Researcher: The target is a BolA family transcriptional regulator from unclassified Rickettsiales.

Target sequence: MKIKIYHKLKSFFDPSILEVENESELHKGHSQSPNSGNSHFFVKIKSQKLSNVSKVNGQRMIYDVLSEEMSNEIHALRIKILY

Starting nanobody: QVQLVESGGSLVQPGGSLRLSCAASGRTDDLLMVGWFRQAPGKEREFVAAINTLRDTINYADSAKGRFTLSRDNTKNTVYLQMNSLKPDDTAVYYCAASEKVSRRFRPSDADYWGQGTQVTVSS

This is the structural model for those sequences.
């Protein structure tokens, strides 16, 4: 899943900075979290396509690129856009 | 950081209505989920309603559907919970919660910020 997310974001945004981290291990100790091991991700990204849009619209663009994965495989996504 | 301040909790008779407010301050543009949980004495904190701020989609717990309405005033960074047809079973401390993560279902473990809680009591 991490590699799939990275590839999709790299292809769409052509970013100068792209980091994708699996944060599912940080949630393993919580009884309310699914323990799939591939459910919580963090994306840090810097791209010219994001530099002239509002933060909210940039976050929406990232969400939309990953919309298929958000519907069935990603439980939670944390996003950091660098400008 | 983000601060969440709830208000509007009160004593109300069964069948009555009440509107809760959650005012957010600080770095509120980082919040991707905002919603309400509640906790009755001796029970676990349970989901009530939340909004995904990226898609403006709202989800309700089954116990809230048809009776509660979540709304948001973006100009004031405030989320409201309009509660109608209140029942004694709705008696609880209501907590505002927010997260910097977007998720399919908003769980207590997903919340990064919590308010202090506001008491709602429904009794004759």
């Amino acid at each position: 899943m991490k590699i799939k997310i990275y590839h999709k974001l790299k292809s769409f945004f052509d970013p100068s900075i792209l980091e994708v981290e699996n944060e599912s291990e940080l949630h393993k100790g919580h009884s309310q979290s699914p323990n799939s091991g591939n459910s919580h991700f963090f994306v840090k990204i810097k791209s010219q396509k994001l530099s002239n849009v509002s933060k909210v619209n940039g976050q929406r663009m990232i969400y939309d690129v990953l919309s298929e994965e958000m519907s069935n495989e990603i439980h939670a996504l944390r996003i950091k856009i660098l400008y | 950081q983000v601060q969440l301040v709830e208000s509007g909790g009160s004593l109300v008779q069964p069948g009555g209505s009440l509107r809760l407010s959650c005012a957010a301050s600080g770095r509120t543009d980082d919040l991707l989920m905002v919603g309400w949980f509640r906790q009755a004495p001796g029970k676990e904190r349970e989901f009530v309603a939340a909004i995904n701020t990226l898609r403006d989609t709202i989800n309700y717990a089954d116990s809230a559907k048809g009776r509660f309405t979540l709304s948001r005033d973006n100009t004031k960074n405030t989320v409201y919970l309009q509660m109608n047809s209140l029942k004694p079973d709705d008696t609880a401390v209501y907590y505002c919660a927010a997260s910097e993560k977007v998720s399919r279902r908003f769980r207590p473990s997903d919340a990064d910020y919590w308010g202090q809680g506001t008491q709602v009591t429904v009794s004759s």

Modeller: All structures and binding outcomes here are computed predictions rather than experimental measurements.

Researcher: With each chain numbered sequentially, the first trial is p.Arg55Gly in the binder's CDR2. What happens?

Modeller: Arg55 lies against Tyr63 and forms a salt bridge with Asp64, both on a target helix. The glycine variant underperforms in silico and cannot be placed reliably on the target. Removing the side chain probably costs both interactions and may loosen the loop.

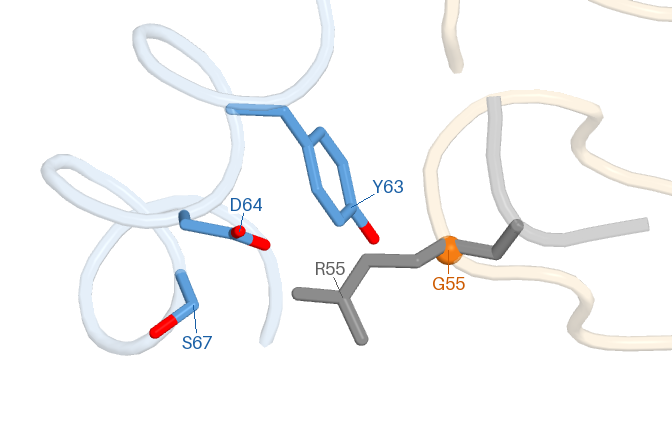
The p.Arg55Gly site, with the old side chain in gray, the new residue in orange and target Tyr63, Asp64 and Ser67 in blue. The close-ups each come from a single predicted structure, whose polar contacts are dashed; the text follows the consensus of the predictions, so the two can differ.

Researcher: What about its neighbor, with p.Leu54Asn?

Modeller: Leu54 nestles against target Gln59, Arg60 and Tyr63, and its backbone hydrogen-bonds to Arg60. Predicted binding is far weaker, with no dependable pose to inspect. Asparagine is similar in size but polar, so it likely suits this packed site poorly.

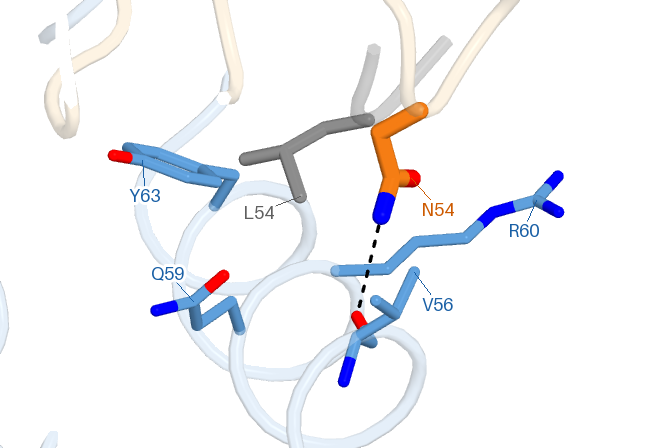
The p.Leu54Asn substitution among target Val56, Gln59, Arg60 and Tyr63.

Researcher: How does p.Arg27His in CDR1 fare?

Modeller: Arg27 puts a positive charge near the target's positive Lys55. The prediction is essentially unchanged, so arginine stays. Histidine makes no consistent contact with the target, which suggests that the repulsion it removes is a minor one.

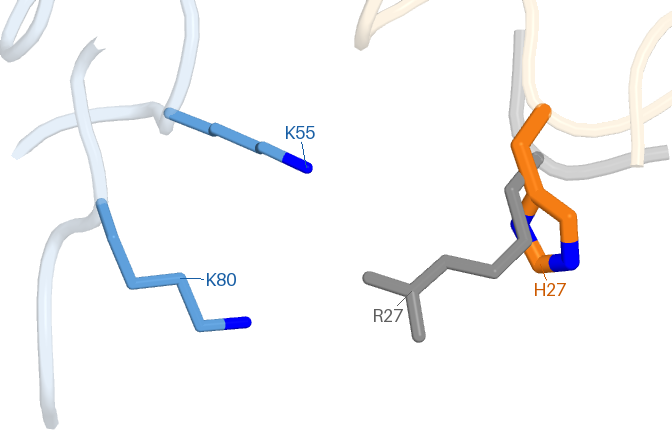
The p.Arg27His substitution with target Lys55 and Lys80.

Researcher: And p.Val102His in CDR3?

Modeller: Val102 touches target Tyr63 and Leu77, and pairs backbone to backbone with Leu77, which lies in a strand. This variant comes out behind in the prediction. Its placement is uncertain, but a larger, more polar ring may fit badly where a compact hydrophobic group sits between helix and strand.

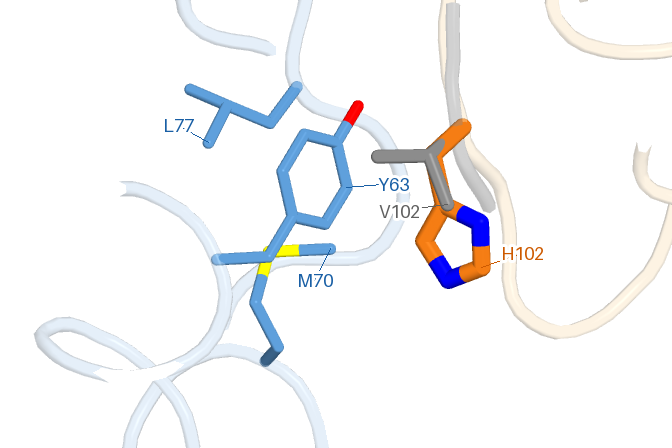
The p.Val102His substitution beside target Tyr63, Met70 and Leu77.

Researcher: Back in CDR2, what does p.Asn52Glu do?

Modeller: Asn52 only grazes target Tyr63. The glutamate variant is a poorer predicted binder and has no trustworthy pose. So light a contact explains little, though extra length and charge might disturb the loop.

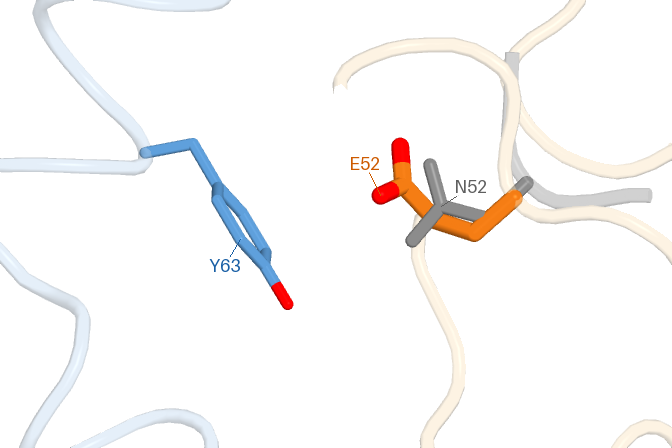
The p.Asn52Glu substitution near target Tyr63.

Researcher: What comes of p.Ser103Ala in CDR3?

Modeller: Ser103 rests on target His75 and Ala76. The variant is about level with the starting design, which remains the current lead. Alanine keeps only the Ala76 contact, so the serine hydroxyl seems to contribute little.

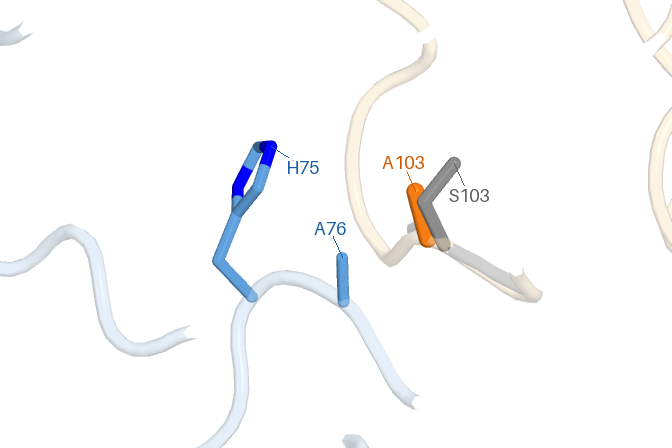
The p.Ser103Ala substitution with target His75 and Ala76.

Researcher: The next trial pairs two CDR3 substitutions, p.Arg105Asn/p.Arg107Leu. What is the result?

Modeller: Arg105 brushes His75 in a target loop, while Arg107 leans on it. The pair outperforms the start in silico and becomes the current lead. Asn105 makes a backbone hydrogen bond to His75, and Leu107 touches target Gln32 as well as His75, although binder Leu54 stops packing against target Arg60. Shorter, uncharged side chains may settle more easily here, but neither substitution can be credited alone.

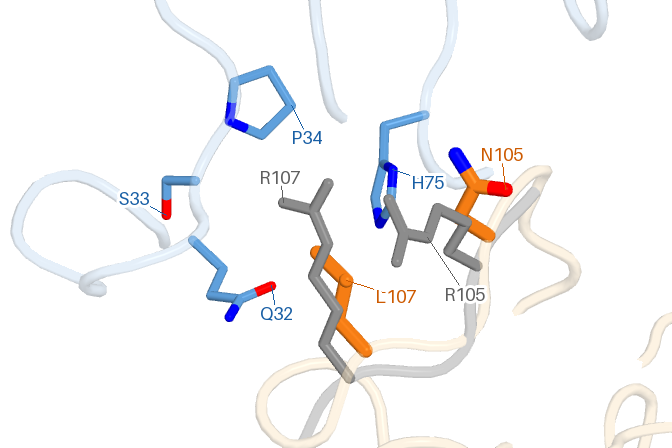
The p.Arg105Asn/p.Arg107Leu pair with target Gln32, Ser33, Pro34 and His75.

Researcher: On that background, what about p.Thr53Val in CDR2?

Modeller: Thr53 has only marginal contact with target Arg60. Predicted binding is stronger, and valine is carried forward. Its backbone hydrogen-bonds to Arg60, against which binder Leu54 packs again. Binder Asp56 gains a salt bridge to Arg60, and binder Arg55 no longer holds its like charge close by. In CDR1, Leu32 now meets target Gln59. Swapping a hydroxyl for a methyl preserves the branched shape, and plausibly helps the whole loop seat against the helix.

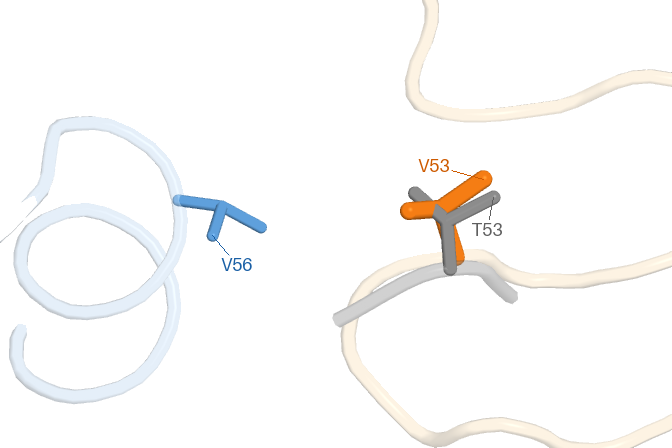
The p.Thr53Val substitution beside target Val56.

Researcher: How does p.Arg104Tyr in CDR3 compare?

Modeller: Arg104 hydrogen-bonds to the backbone of target Met70, touches Ser71 and shares a backbone hydrogen bond with His75. Tyrosine comes out behind in the prediction. It keeps the His75 bond and lies against Met70 and Ser71, but lacks the Met70 hydrogen bond. Binder Ser103 also loses target His75, and binder Leu107 loses target Gln32. The bulky ring may shift the loop unfavorably.

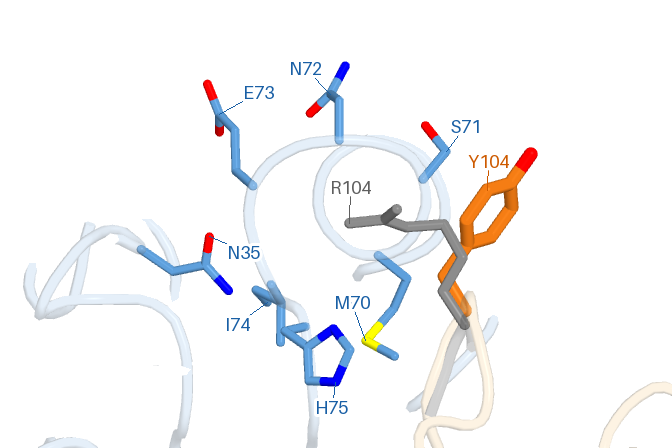
The p.Arg104Tyr substitution with target Asn35 and the stretch from Met70 to His75.

Researcher: What happens with p.Leu54Ile/p.Asn105Ile, spanning CDR2 and CDR3?

Modeller: Leu54 sits against target Gln59, Arg60 and Tyr63, bonding to Arg60 through its backbone, while the Asn105 backbone bonds to target His75. The combination underperforms in silico. Both isoleucines retain those contacts, but binder Val53 and Asp56 lose their links to Arg60, and binder Leu32 leaves Gln59. Branching nearer the backbone at position 54 could displace CDR2, though the two effects cannot be separated.

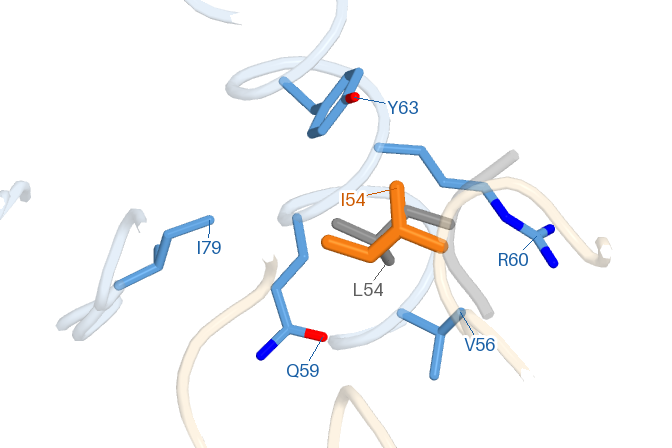
The p.Leu54Ile substitution among target Val56, Gln59, Arg60, Tyr63 and Ile79.

Researcher: And p.Val53Thr/p.Val102Ile, in the same two loops?

Modeller: Val53 has its backbone bond to target Arg60, and Val102 contacts target Tyr63 and Leu77. This is a much poorer predicted binder. Ile102 keeps valine's contacts and adds target Met70, but Thr53 hardly reaches Arg60. Binder Leu32, Asp56 and Ser103 lose their contacts with target Gln59, Arg60 and His75, respectively. Undoing the earlier gain at position 53 probably explains part of the drop, and isoleucine's share is unknown.

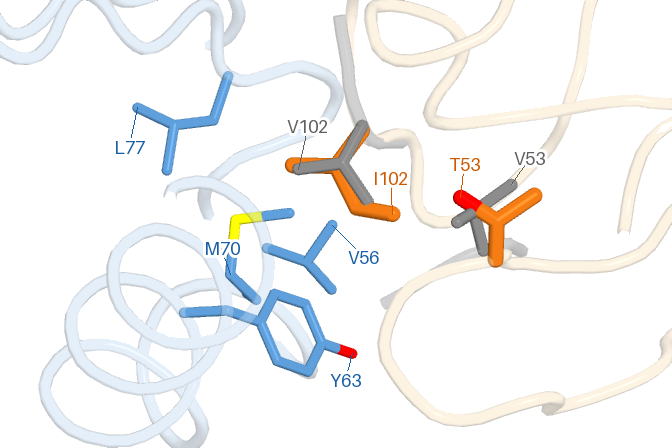
The p.Val53Thr/p.Val102Ile pair with target Val56, Tyr63, Met70 and Leu77.

Researcher: What does p.Asp110Phe do in CDR3?

Modeller: Asp110 hydrogen-bonds to target His75. With phenylalanine, predicted binding is weaker. The ring lies against target His40 and His75, but the hydrogen bond is gone, binder Ser103 and Asn105 lose their His75 contacts, and binder Leu32 parts from target Gln59. The new packing apparently cannot replace the polar interactions.

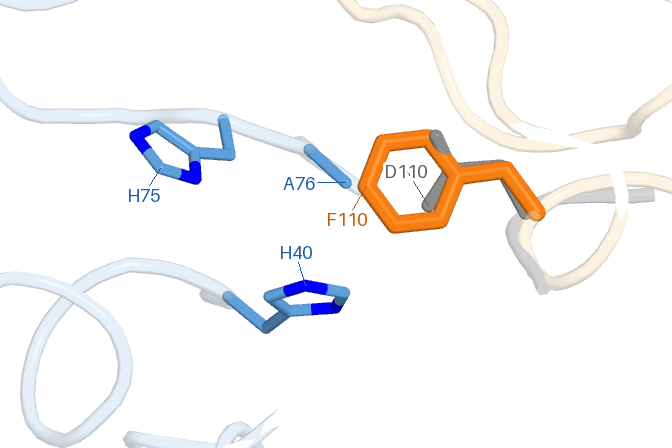
The p.Asp110Phe substitution near target His40, His75 and Ala76.

Researcher: Also in CDR3, how does p.Arg104Pro fare?

Modeller: Arg104 still bonds to the backbones of target Met70 and His75 and touches Ser71. Proline comes out ahead in the prediction and joins the current lead. It simply packs against Met70, having no backbone NH to donate. Binder Ser103 and Asn105 lose their His75 contacts, and binder Leu107 loses target Gln32, so the contacts alone do not explain the gain. Proline's constrained ring may hold the loop in a shape suited to the target.

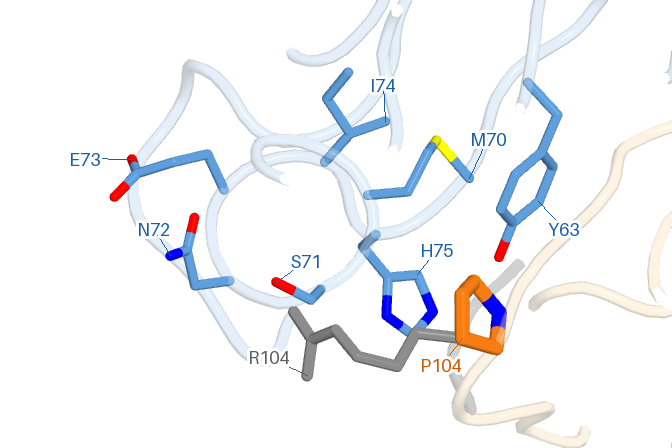
The p.Arg104Pro substitution with target Tyr63 and the stretch from Met70 to His75.

Researcher: What about p.Asp56Asn in CDR2?

Modeller: Asp56 forms a salt bridge with target Arg60. Predicted binding is about the same, and aspartate is retained. Asparagine hydrogen-bonds to Arg60 instead, while binder Asn105 regains its backbone bond to target His75. A neutral polar partner for Arg60 appears adequate.

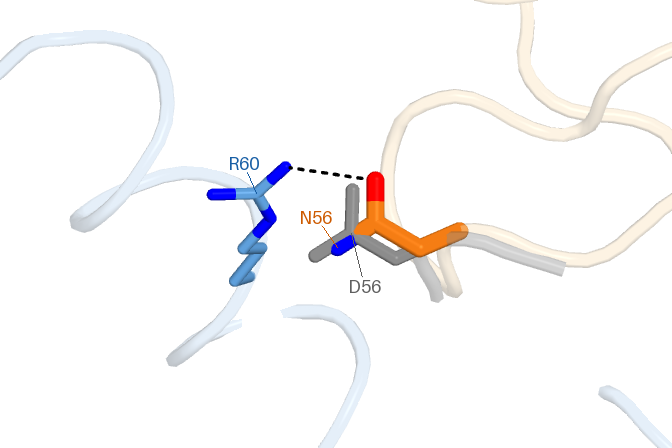
The p.Asp56Asn substitution beside target Arg60.

Researcher: In the same loop, what follows from p.Leu54Gln?

Modeller: Leu54 is tucked against target Gln59, Arg60 and Tyr63. Glutamine underperforms by a wide margin in silico, and no reliable binding arrangement emerges. As with asparagine, the likely problem is a polar amide where the tyrosine ring and the hydrocarbon stems of its neighbors favor a nonpolar partner.

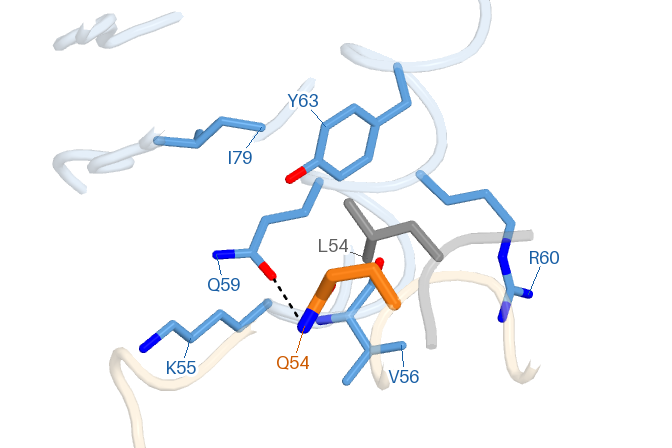
The p.Leu54Gln substitution among target Lys55, Val56, Gln59, Arg60, Tyr63 and Ile79.

Researcher: And next door, p.Val53Tyr?

Modeller: Val53 hydrogen-bonds through its backbone to target Arg60. The tyrosine variant comes out far behind in the prediction. That bond survives, so the contacts offer no explanation. Since valine also does better than threonine, the position may need a side chain that is both small and nonpolar.

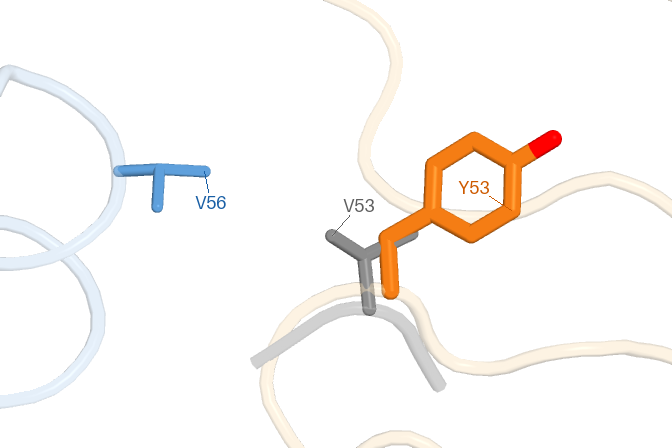
The p.Val53Tyr substitution near target Val56.

Researcher: How does p.Leu107Thr in CDR3 turn out?

Modeller: Leu107 rests against target His75. The two designs are roughly tied in silico, and leucine stays. Threonine only skims His75, suggesting that close packing from this position matters little in the current lead.

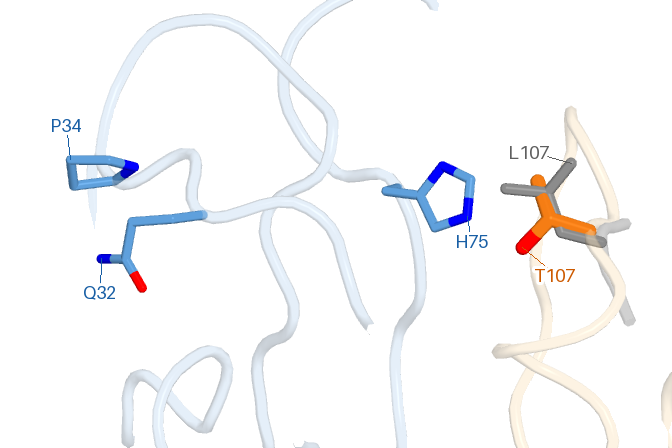
The p.Leu107Thr substitution with target Gln32, Pro34 and His75.

Researcher: What about p.Asp56Pro/p.Pro104Ile, in CDR2 and CDR3?

Modeller: Asp56 pairs with target Arg60, and Pro104 sits against target Met70. Predicted binding is much weaker. Pro56 has no lasting target contact, and Ile104 only brushes target Tyr63, Met70 and His75. Losing a partner for Arg60 while changing the backbone constraints of both loops could be responsible, but the trial isolates neither substitution.

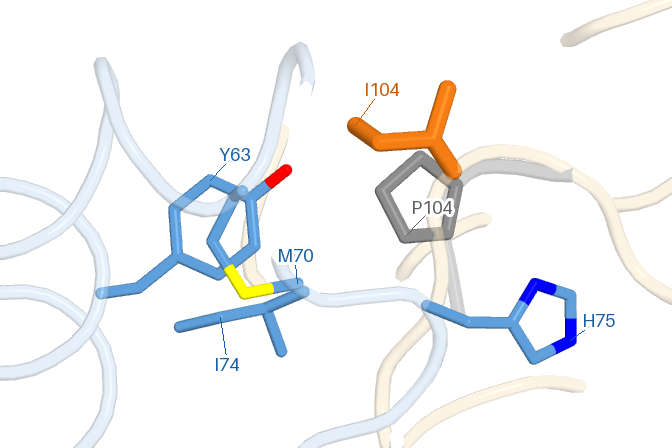
The p.Pro104Ile substitution near target Tyr63, Met70, Ile74 and His75.

Researcher: Which design is best overall?

Modeller: The one carrying p.Thr53Val/p.Arg104Pro/p.Arg105Asn/p.Arg107Leu. It is a far better predicted binder than the start, and its interface is modelled with confidence.

Final sequence: QVQLVESGGSLVQPGGSLRLSCAASGRTDDLLMVGWFRQAPGKEREFVAAINVLRDTINYADSAKGRFTLSRDNTKNTVYLQMNSLKPDDTAVYYCAASEKVSPNFLPSDADYWGQGTQVTVSS

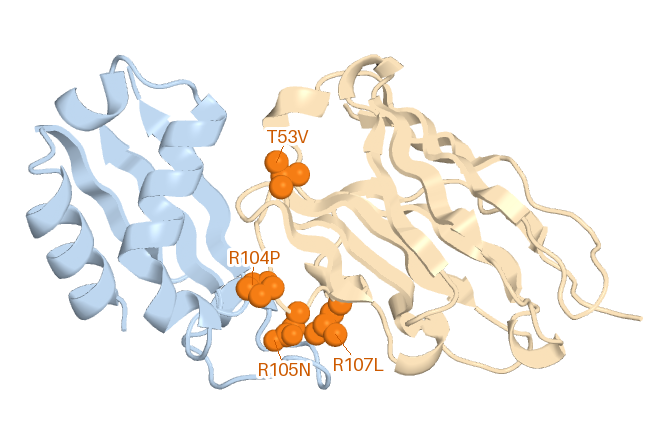
The final complex, with the target in pale blue, the binder in pale orange and the side chains that differ from the start as orange spheres.

Researcher: So what does this target want from a binder?

Modeller: The predictions favor CDR2 seated on the target's helical Gln59, Arg60, Tyr63 and Asp64. On the binder, that means a small nonpolar valine at 53, leucine at 54, an arginine at 55 that reaches Asp64, and aspartate or asparagine at 56 to meet Arg60. In CDR1, Asp30 and Leu32 contact target Lys55 and Gln59, though no trial tests them directly.

In CDR3, they favor compact Val102 against target Tyr63 and Leu77, proline at 104 against target Met70, and hydrogen-bonding Asp110 at target His75. Binder Lys101, also untested, lies on target Ala76 and Arg78. Binder Asn105 and Leu107 help when introduced together, although threonine is tolerated at 107, as are alanine at 103 and histidine at 27.

They disfavor polar amides at binder position 54, bulky rings at 53, 102, 104 and 110, glycine at 55 and glutamate at 52. Overall, the predictions favor compact nonpolar packing with polar partners kept for target Arg60, Asp64 and His75.